# Redesigning the loops of a nanobody against a MarR family regulator

The target, a MarR family DNA-binding transcriptional regulator from Litchfieldia: MNSKLNQNFRLNNYTISYEQWQVLSRLYEQDGLTQSQLAIKIERDQGSISRLIDNMLKQELVTRQSNENDRRINHIYLTDLSKNIREDLEKLALKTISQATQNMSKEQLQTCLQMLDQIRDNLE

The starting nanobody: QVQLVESGGGLVQAEGSLRLSCLVSGDVSNFIAIGWYRQAPGKQREFVARILNNGKKNYADSVRGRFTISKDNSKKTLYLQMGSLQPEDTAVYYCRLLSEDGYWGQGTQVTVSS

Here is the predicted structure of the unmutated complex.
């Protein structure tokens, strides 16, 4: 799924990675999340989320604002650029999901997700 | 490696027009947007205009209706047609490619005299 999403973005001339999409999708739901909140929501450690956010800052996909009461806390906001591409990215993400689940029933998808959850739980 | 080279800057009188060009070299098949930014003396660099890779164009409010951004893919050139220029438009204008690495040109000076 991740490779196909990246492929669909590239075919439409976007350089947005799956990881960057994970950040954007969370901010589309709730803008102004902290870096720590984003790390938790997309299951990444603080170092890897920091590098990801730095890259997104360079691309003007997000801005970072220090919390007024604690300068160690950084809030991450969408830019006009990332808001303007939202519909295109959401359509490509839905296309990827549709491609990945082609010829799969709802029951097959639910079983697959349960099996993946079990694998993850066993490895924790 | 991507290089951006701006040209077309200069001195122009108020209410005049100027067209900036940005020649893009290197592999630019994967980008988010390409556009123009400017920095006046003593001020922060600010957004002017951009073309998203889906073709949509965005303009800063201060230039909307006066400036037109365009590109010619066959010449790998980005343009900024600037009309109705005012002294407040005096700045160094930079071409920028918004991609993974983010590229800037070296800038071209635009000076609008009253």
């Amino acid at each position: 799924m991740n490779s196909k999403l990246n492929q669909n973005f590239r075919l439409n001339n976007y350089t947005i990675s799956y990881e960057q999409w994970q950040v954007l999708s969370r901010l589309y739901e709730q803008d102004g999340l902290t870096q720590s909140q984003l790390a938790i929501k997309i299951e990444r450690d603080q170092g890897s989320i920091s590098r990801l956010i730095d890259n997104m800052l360079k691309q003007e996909l997000v801005t970072r604002q220090s919390n007024e009461n604690d300068r160690r806390i950084n809030h991450i906001y969408l830019t006009d650029l990332s808001k303007n591409i939202r519909e295109d990215l959401e359509k490509l993400a839905l296309k990827t999901i549709s491609q990945a689940t082609q010829n799969m029933s709802k029951e097959q998808l639910q079983t697959c997700l349960q099996m993946l959850d079990q694998i993850r739980d066993n490895l924790e | 490696q991507v290089q951006l080279v701006e040209s077309g800057g200069g001195l122009v009188q108020a209410e005049g027009s100027l067209r900036l060009s940005c020649l893009v070299s290197g592999d630019v098949s994967n980008f988010i947007a390409i556009g123009w930014y400017r920095q006046a003396p003593g001020k922060q660099r600010e957004f002017v205009a951009r073309i998203l890779n889906n073709g949509k164009k965005n303009y800063a409010d201060s230039v909307r209706g006066r400036f037109t951004i365009s590109k010619d893919n066959s010449k790998k050139t980005l343009y900024l047609q600037m009309g109705s220029l005012q002294p407040e438009d005096t700045a160094v204008y930079y071409c920028r490619l918004l991609s993974e690495d983010g590229y800037w040109g070296q800038g071209t000076q635009v000076t609008v005299s009253s």

The site takes in target loop residues Asn13 to Ile16, Glu60 and Leu61, along with helical residues including Arg10, Lys58, Gln59 and much of the face from Asp80 to Lys91. It mixes charged and polar groups with hydrophobic side chains such as Leu81 and Ile85. Numbering runs sequentially along each chain rather than by an antibody scheme.

All structures and binding outcomes here are computer predictions, not measurements. Each set of replacements is made on the best sequence so far, the working design, and compared with it. The starting nanobody has no reliably predicted position on the target, so none of its contacts can be assigned.

1. The first design changes binder Phe31 to Leu in CDR1 and Arg50 to Lys in CDR2. It ranks lower, and its position remains uncertain. Although both replacements are conservative, they give up an aromatic ring and arginine's extra hydrogen-bond donors.

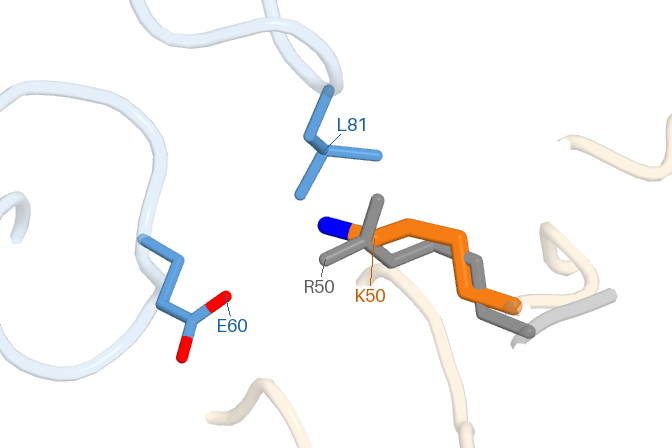
Arg50 to Lys beside target Glu60 and Leu81, with the old side chain in gray, the new one in orange and target residues in blue. In every panel, a dashed line is a polar contact in that particular model; the text follows the consensus of the predictions, so the two can differ.

2. Next, Asn30 to Pro in CDR1 joins Arg50 to Ile and Asn54 to Asp in CDR2. The combination is predicted to impair binding. Proline constrains the backbone and the other replacements make CDR2 more negative, but there is no dependable complex to show what matters.

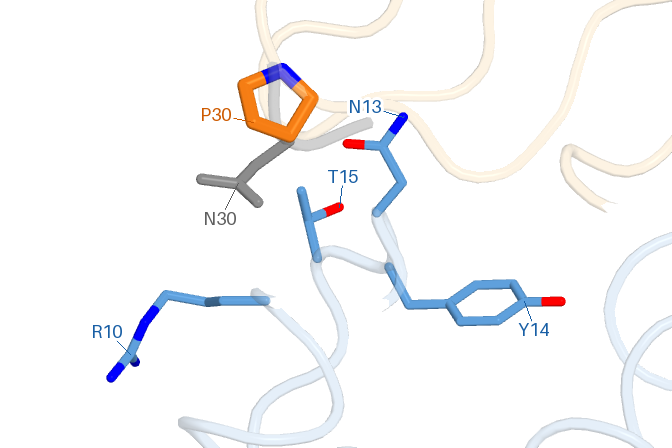
Asn30 to Pro with target Arg10, Asn13, Tyr14 and Thr15.

3. This design alters neighbours in CDR2, Asn53 to Leu and Asn54 to Asp. Predicted affinity falls, and the binder stays unplaced. Aspartate at 54 has now appeared in two lower-ranking designs, though never alone.

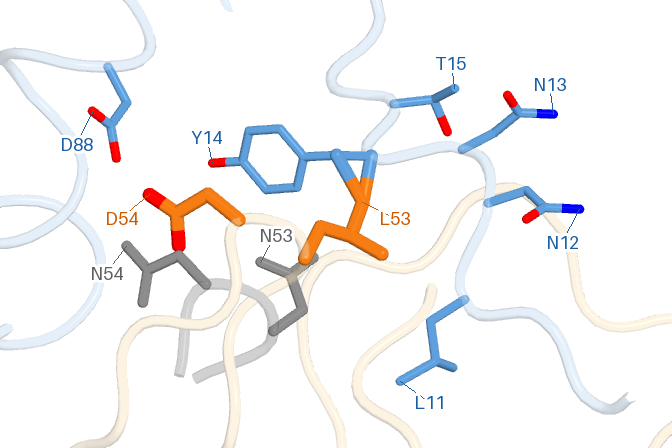
Asn53 to Leu and Asn54 to Asp with target Leu11 through Thr15 and Asp88.

4. Ile32 to Ala shortens a CDR1 side chain, while Asn54 to Tyr and Asn58 to Leu make CDR2 more hydrophobic. The design is predicted to bind more weakly. No trustworthy contacts emerge to explain why.

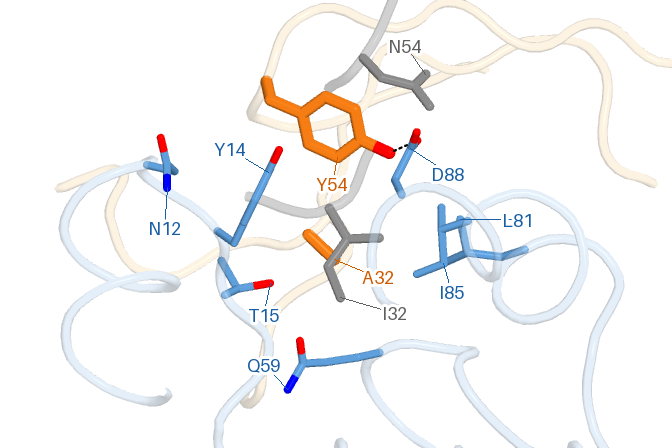
Ile32 to Ala and Asn54 to Tyr with target residues including Tyr14, Gln59, Leu81, Ile85 and Asp88.

5. Here Asn53 to Ser in CDR2 accompanies Arg96 to Glu and Leu98 to Met in CDR3. The set is predicted to be damaging. Reversing the charge at 96 is the most drastic chemical change, but its effect cannot be separated from the others.

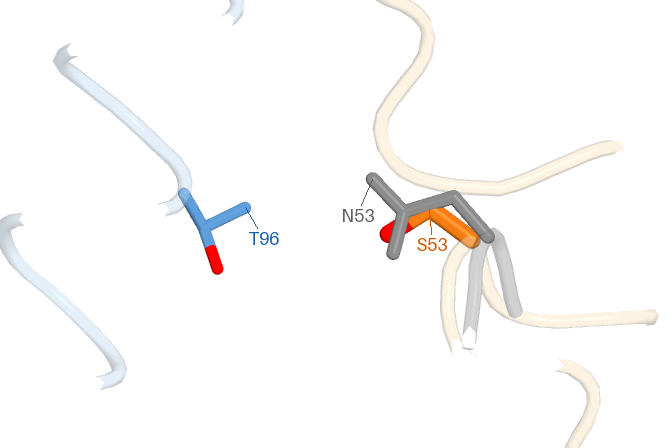
Asn53 to Ser near target Thr96, with the old binder laid onto the new pose.

6. Arg50 to Leu removes a positive charge from CDR2, and Ser99 to Arg adds one to CDR3. This design ranks lower and still finds no definite place on the target.

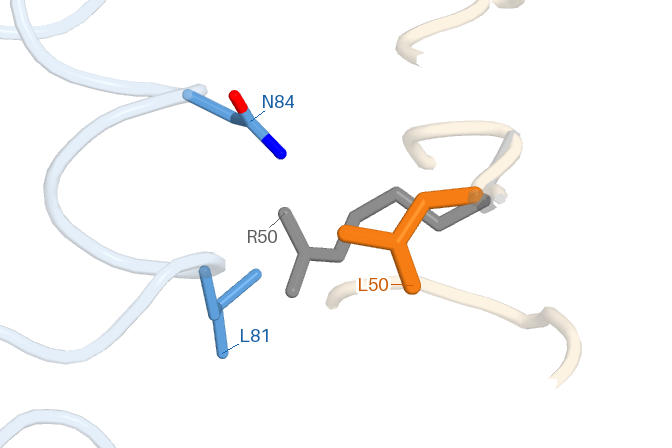
Arg50 to Leu near target Leu81 and Asn84, with the old binder laid onto the new pose.

7. Within CDR3, the replacements are Leu98 to Met and Ser99 to Glu. Predicted affinity falls, with no reliable interface to interpret. The starting sequence remains the working design.

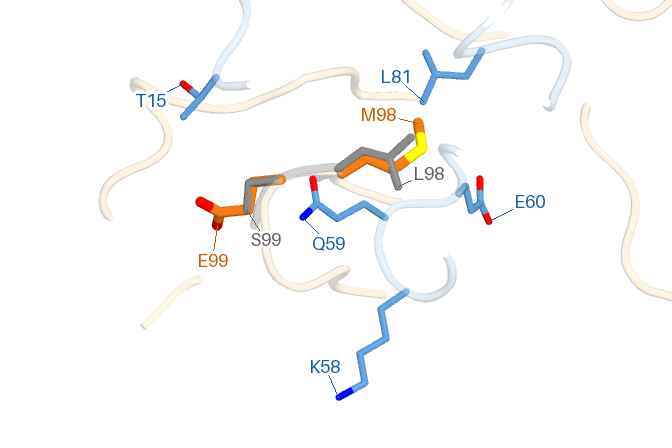
Leu98 to Met and Ser99 to Glu with target Thr15, Lys58, Gln59, Glu60 and Leu81.

8. Asn53 to Gly removes a CDR2 side chain, and Asp101 to Leu makes an acidic CDR3 position hydrophobic. The pair is predicted to improve binding and becomes the working design. Contacts can now be read: Gly53 brushes target Asn13 and Tyr14, while Leu101 has no consistent partner. Glycine may let the loop sit closer, or the lost charge may help, but neither replacement is tested alone.

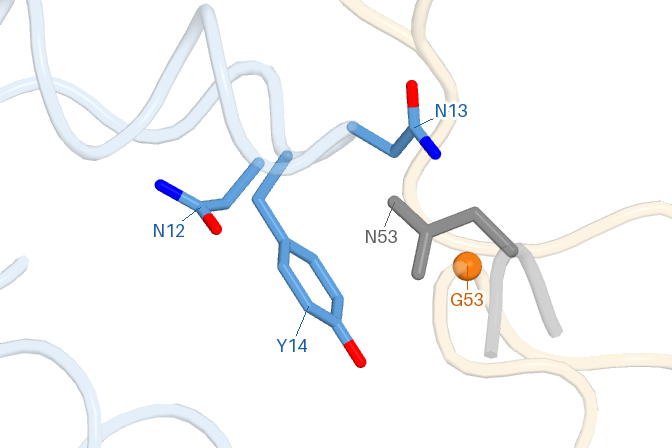
Asn53 to Gly with target Asn12, Asn13 and Tyr14.

9. This design combines Ser29 to Glu in CDR1 with Arg50 to Tyr and Asn58 to Tyr in CDR2. Beforehand, Ser29 grazes target Asn13, Arg50 rests against Leu81, and Asn58 hydrogen-bonds to Asn84. It ranks far lower, and the binder's position becomes uncertain again. The rigid aromatic rings may fit poorly against that helix, although the added acid could also contribute.

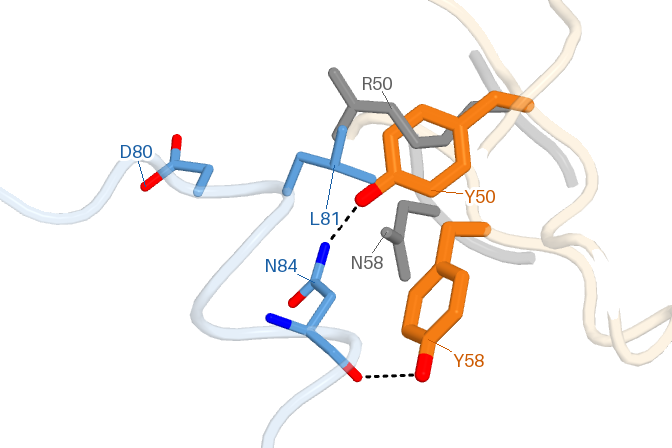
Arg50 to Tyr and Asn58 to Tyr with target Asp80, Leu81 and Asn84.

10. The replacements are Asn54 to Ser and Asn58 to Val, both in CDR2. Asn54 lies against target Asp88, and Asn58 has its hydrogen bond to Asn84. Predicted affinity rises sharply, making this the working design. Ser54 hydrogen-bonds to Asp88 and sits against Tyr14, with a backbone hydrogen bond there too. Val58 leans on Asn84, which gains a hydrogen bond from binder Arg50. A short hydroxyl side chain plausibly suits the space beside Asp88, and valine may free Asn84 for arginine, but the credit belongs to the pair.

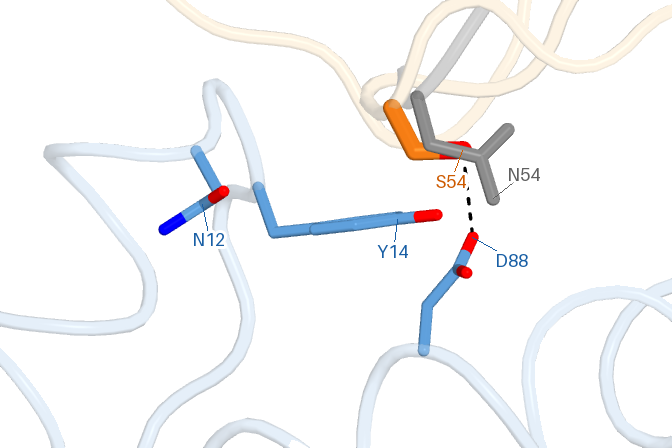
Asn54 to Ser with target Asn12, Tyr14 and Asp88.

11. Next come Asn30 to Thr and Leu98 to Phe. Asn30 in CDR1 contacts target Asn13, and Leu98 in CDR3 lies across Gln59 and Glu60. The design is predicted to bind more weakly. Thr30 moves to Thr15, and binder Phe31 trades its backbone hydrogen bond with Asn13 for bonds to Thr15. Phe98 meets Glu60 and Leu81, and binder Leu101 reaches Lys58, but framework Tyr37 loses its hydrogen bond to Glu60. The shift in CDR1 may cost more than the new packing returns.

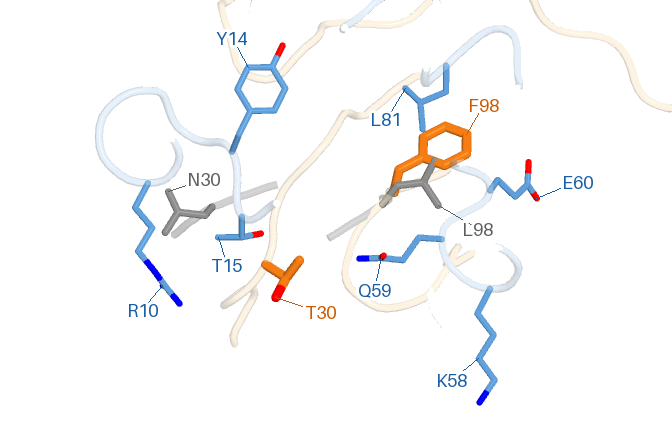
Leu98 to Phe and Asn30 to Thr with target residues including Thr15, Gln59, Glu60 and Leu81.

12. Asn30 to Thr and Leu98 to Phe return, joined by Gly102 to Ala at a CDR3 position that only skims target Lys58. The set is predicted to be tolerated, with about the same rank, so the working design stays. Thr30 remains on Asn13, Phe98 again meets Glu60 and Leu81, and Ala102 touches Glu60 while forming a backbone-to-backbone hydrogen bond with Lys58. Binder Ile32 gains contact with Tyr14 and Ile85, and Leu101 with Lys58, though Tyr37's bond is again lost. As the only difference from design 11, alanine seems to offset that setback, perhaps by steadying the backbone.

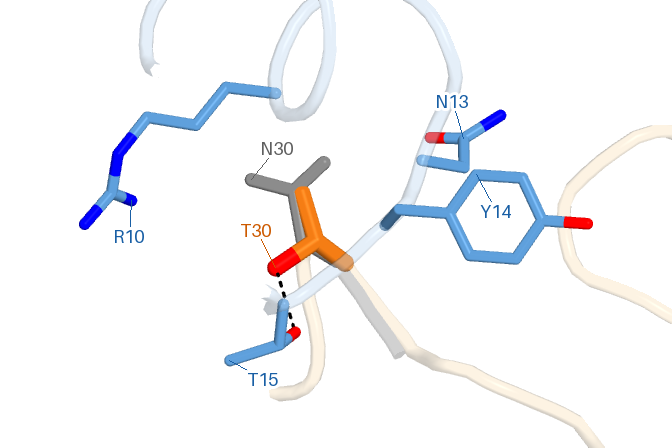
Asn30 to Thr with target Arg10, Asn13, Tyr14 and Thr15.

13. This design pairs Lys56 to Arg in CDR2 with Leu98 to Ile and Ser99 to Pro in CDR3. Lys56 lightly contacts target Glu87 and Asp88, Leu98 lies on Gln59 and Glu60, and Ser99 makes backbone hydrogen bonds with Thr15 and Gln59. The combination is predicted to be severely damaging. Arg56 gains a salt bridge with Asp88 and a hydrogen bond to Asn84's backbone, and Ile98 meets Glu60 and Leu81. Pro99, however, merely rests on Gln59, which binder Ile32 no longer contacts. Proline is the likeliest culprit, since it restricts the loop and has no backbone NH to donate.

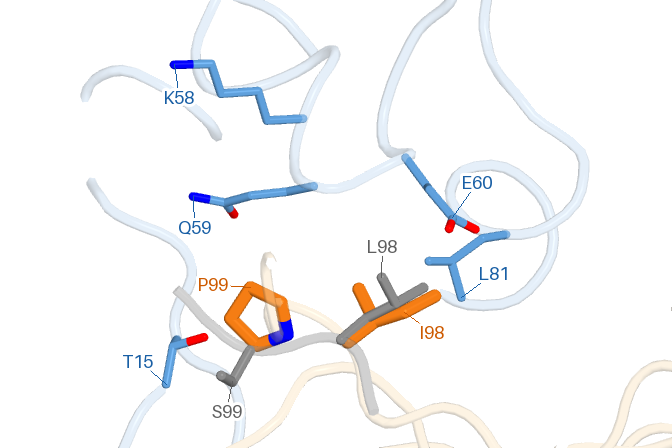
Leu98 to Ile and Ser99 to Pro with target Thr15, Lys58, Gln59, Glu60 and Leu81.

14. The replacements here are Arg50 to Trp, Val58 to Ser and Leu98 to Arg. Arg50 forms a salt bridge with target Glu60, lies along Leu81 and hydrogen-bonds to Asn84; Val58 also touches Asn84, and Leu98 covers Gln59 and Glu60. Predicted affinity falls steeply, and the binder can no longer be placed reliably. Tryptophan probably cannot reproduce arginine's mix of charge, reach and hydrogen bonding, while the other replacements remove hydrophobic surface.

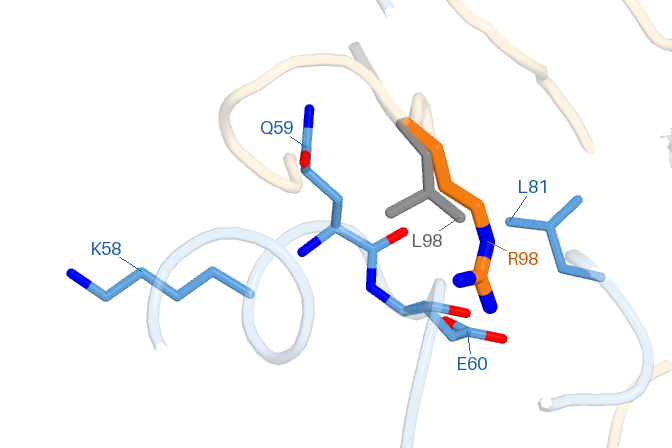
Leu98 to Arg with target Lys58, Gln59, Glu60 and Leu81, the variant laid onto the earlier design's pose.

15. Asn30 to Thr and Gly102 to Ala now appear by themselves, at the positions facing target Asn13 and Lys58. Predicted affinity is about unchanged, and design 10 remains the working design. Thr30 contacts Arg10 as well as Asn13, but Ala102 only grazes Lys58. Comparison with design 12 suggests that alanine's backbone bond depends on having Phe98 too.

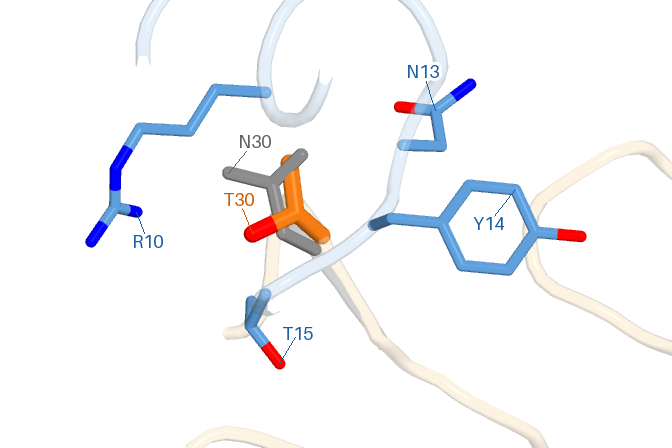
Asn30 to Thr beside target Arg10 and Asn13 through Thr15.

16. Leu98 to Phe, Glu100 to Asp and Gly102 to Ala all fall in CDR3. Leu98 lies on target Gln59 and Glu60, and Gly102 skims Lys58. Glu100 forms a salt bridge with Arg10 and rests on Thr15, with a backbone hydrogen bond there. The set is predicted to be advantageous and becomes the working design. Phe98 meets Glu60 and Leu81, while Ala102 touches Glu60 and bonds to Lys58's backbone. Binder Ile32 gains Ile85 and Leu101 gains Lys58. These contacts may outweigh the loss of Tyr37's bond and of the Arg10 salt bridge, as the shorter Asp100 only brushes Thr15 and Gln59. The edge over design 12 could come from Asp100 or from keeping Asn30; the contacts do not settle it.

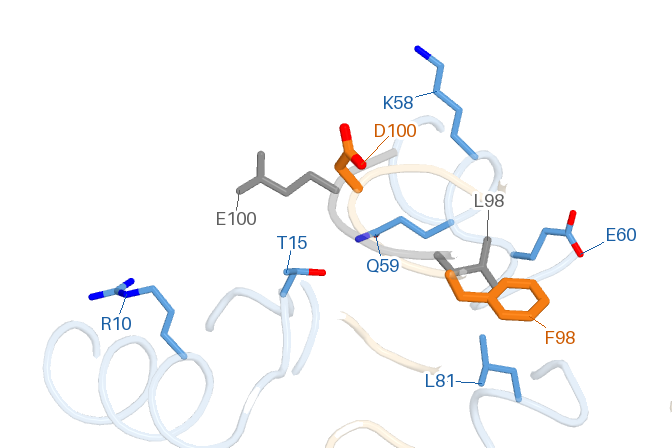
Leu98 to Phe and Glu100 to Asp with target residues including Arg10, Thr15, Glu60 and Leu81.

Design 16 is the best overall, carrying Asn53 to Gly, Asn54 to Ser, Asn58 to Val, Leu98 to Phe, Glu100 to Asp, Asp101 to Leu and Gly102 to Ala. It ranks far higher than the start, with moderate confidence in its predicted interface.

Its sequence: QVQLVESGGGLVQAEGSLRLSCLVSGDVSNFIAIGWYRQAPGKQREFVARILGSGKKVYADSVRGRFTISKDNSKKTLYLQMGSLQPEDTAVYYCRLFSDLAYWGQGTQVTVSS

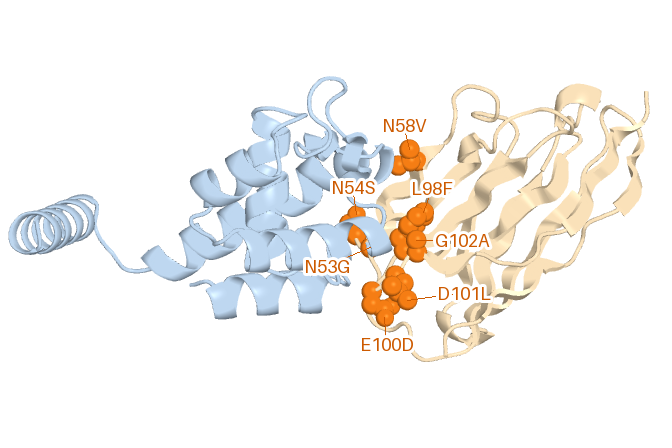
The final complex, with the target in pale blue, the binder in pale orange and side chains that differ from the start as orange spheres.

For this target, the predictions favor a hydrophobic centre with polar contacts around it. Binder Ile32 fits among target Ile16, Gln59, Leu61, Leu81 and Ile85, supported by binder Leu52 on Asn84 and Ile85 and Phe98 on Glu60 and Leu81. CDR2 is best served by glycine at 53, a small hydroxyl at 54 for Asp88, and compact valine at 58 beside Asn84.

Positive side chains suit the target's acids: binder Arg96 pairs with Glu60, and Lys56 with Glu87 and Asp88, though it lies near the like-charged target Lys91. Long, hydrogen-bonding Arg50 spans Leu81 and Asn84. Backbone hydrogen bonds secure the edges, from binder Phe31 to Asn13, Ser99 to Gln59 and Ala102 to Lys58, with Leu101 also resting on Lys58.

The predictions argue against replacing Arg50, especially with an aromatic, against proline or a charged residue at 99, and against aspartate or tyrosine at 54. These cautions all come from combined replacements, so each is an inference about where the damage lies.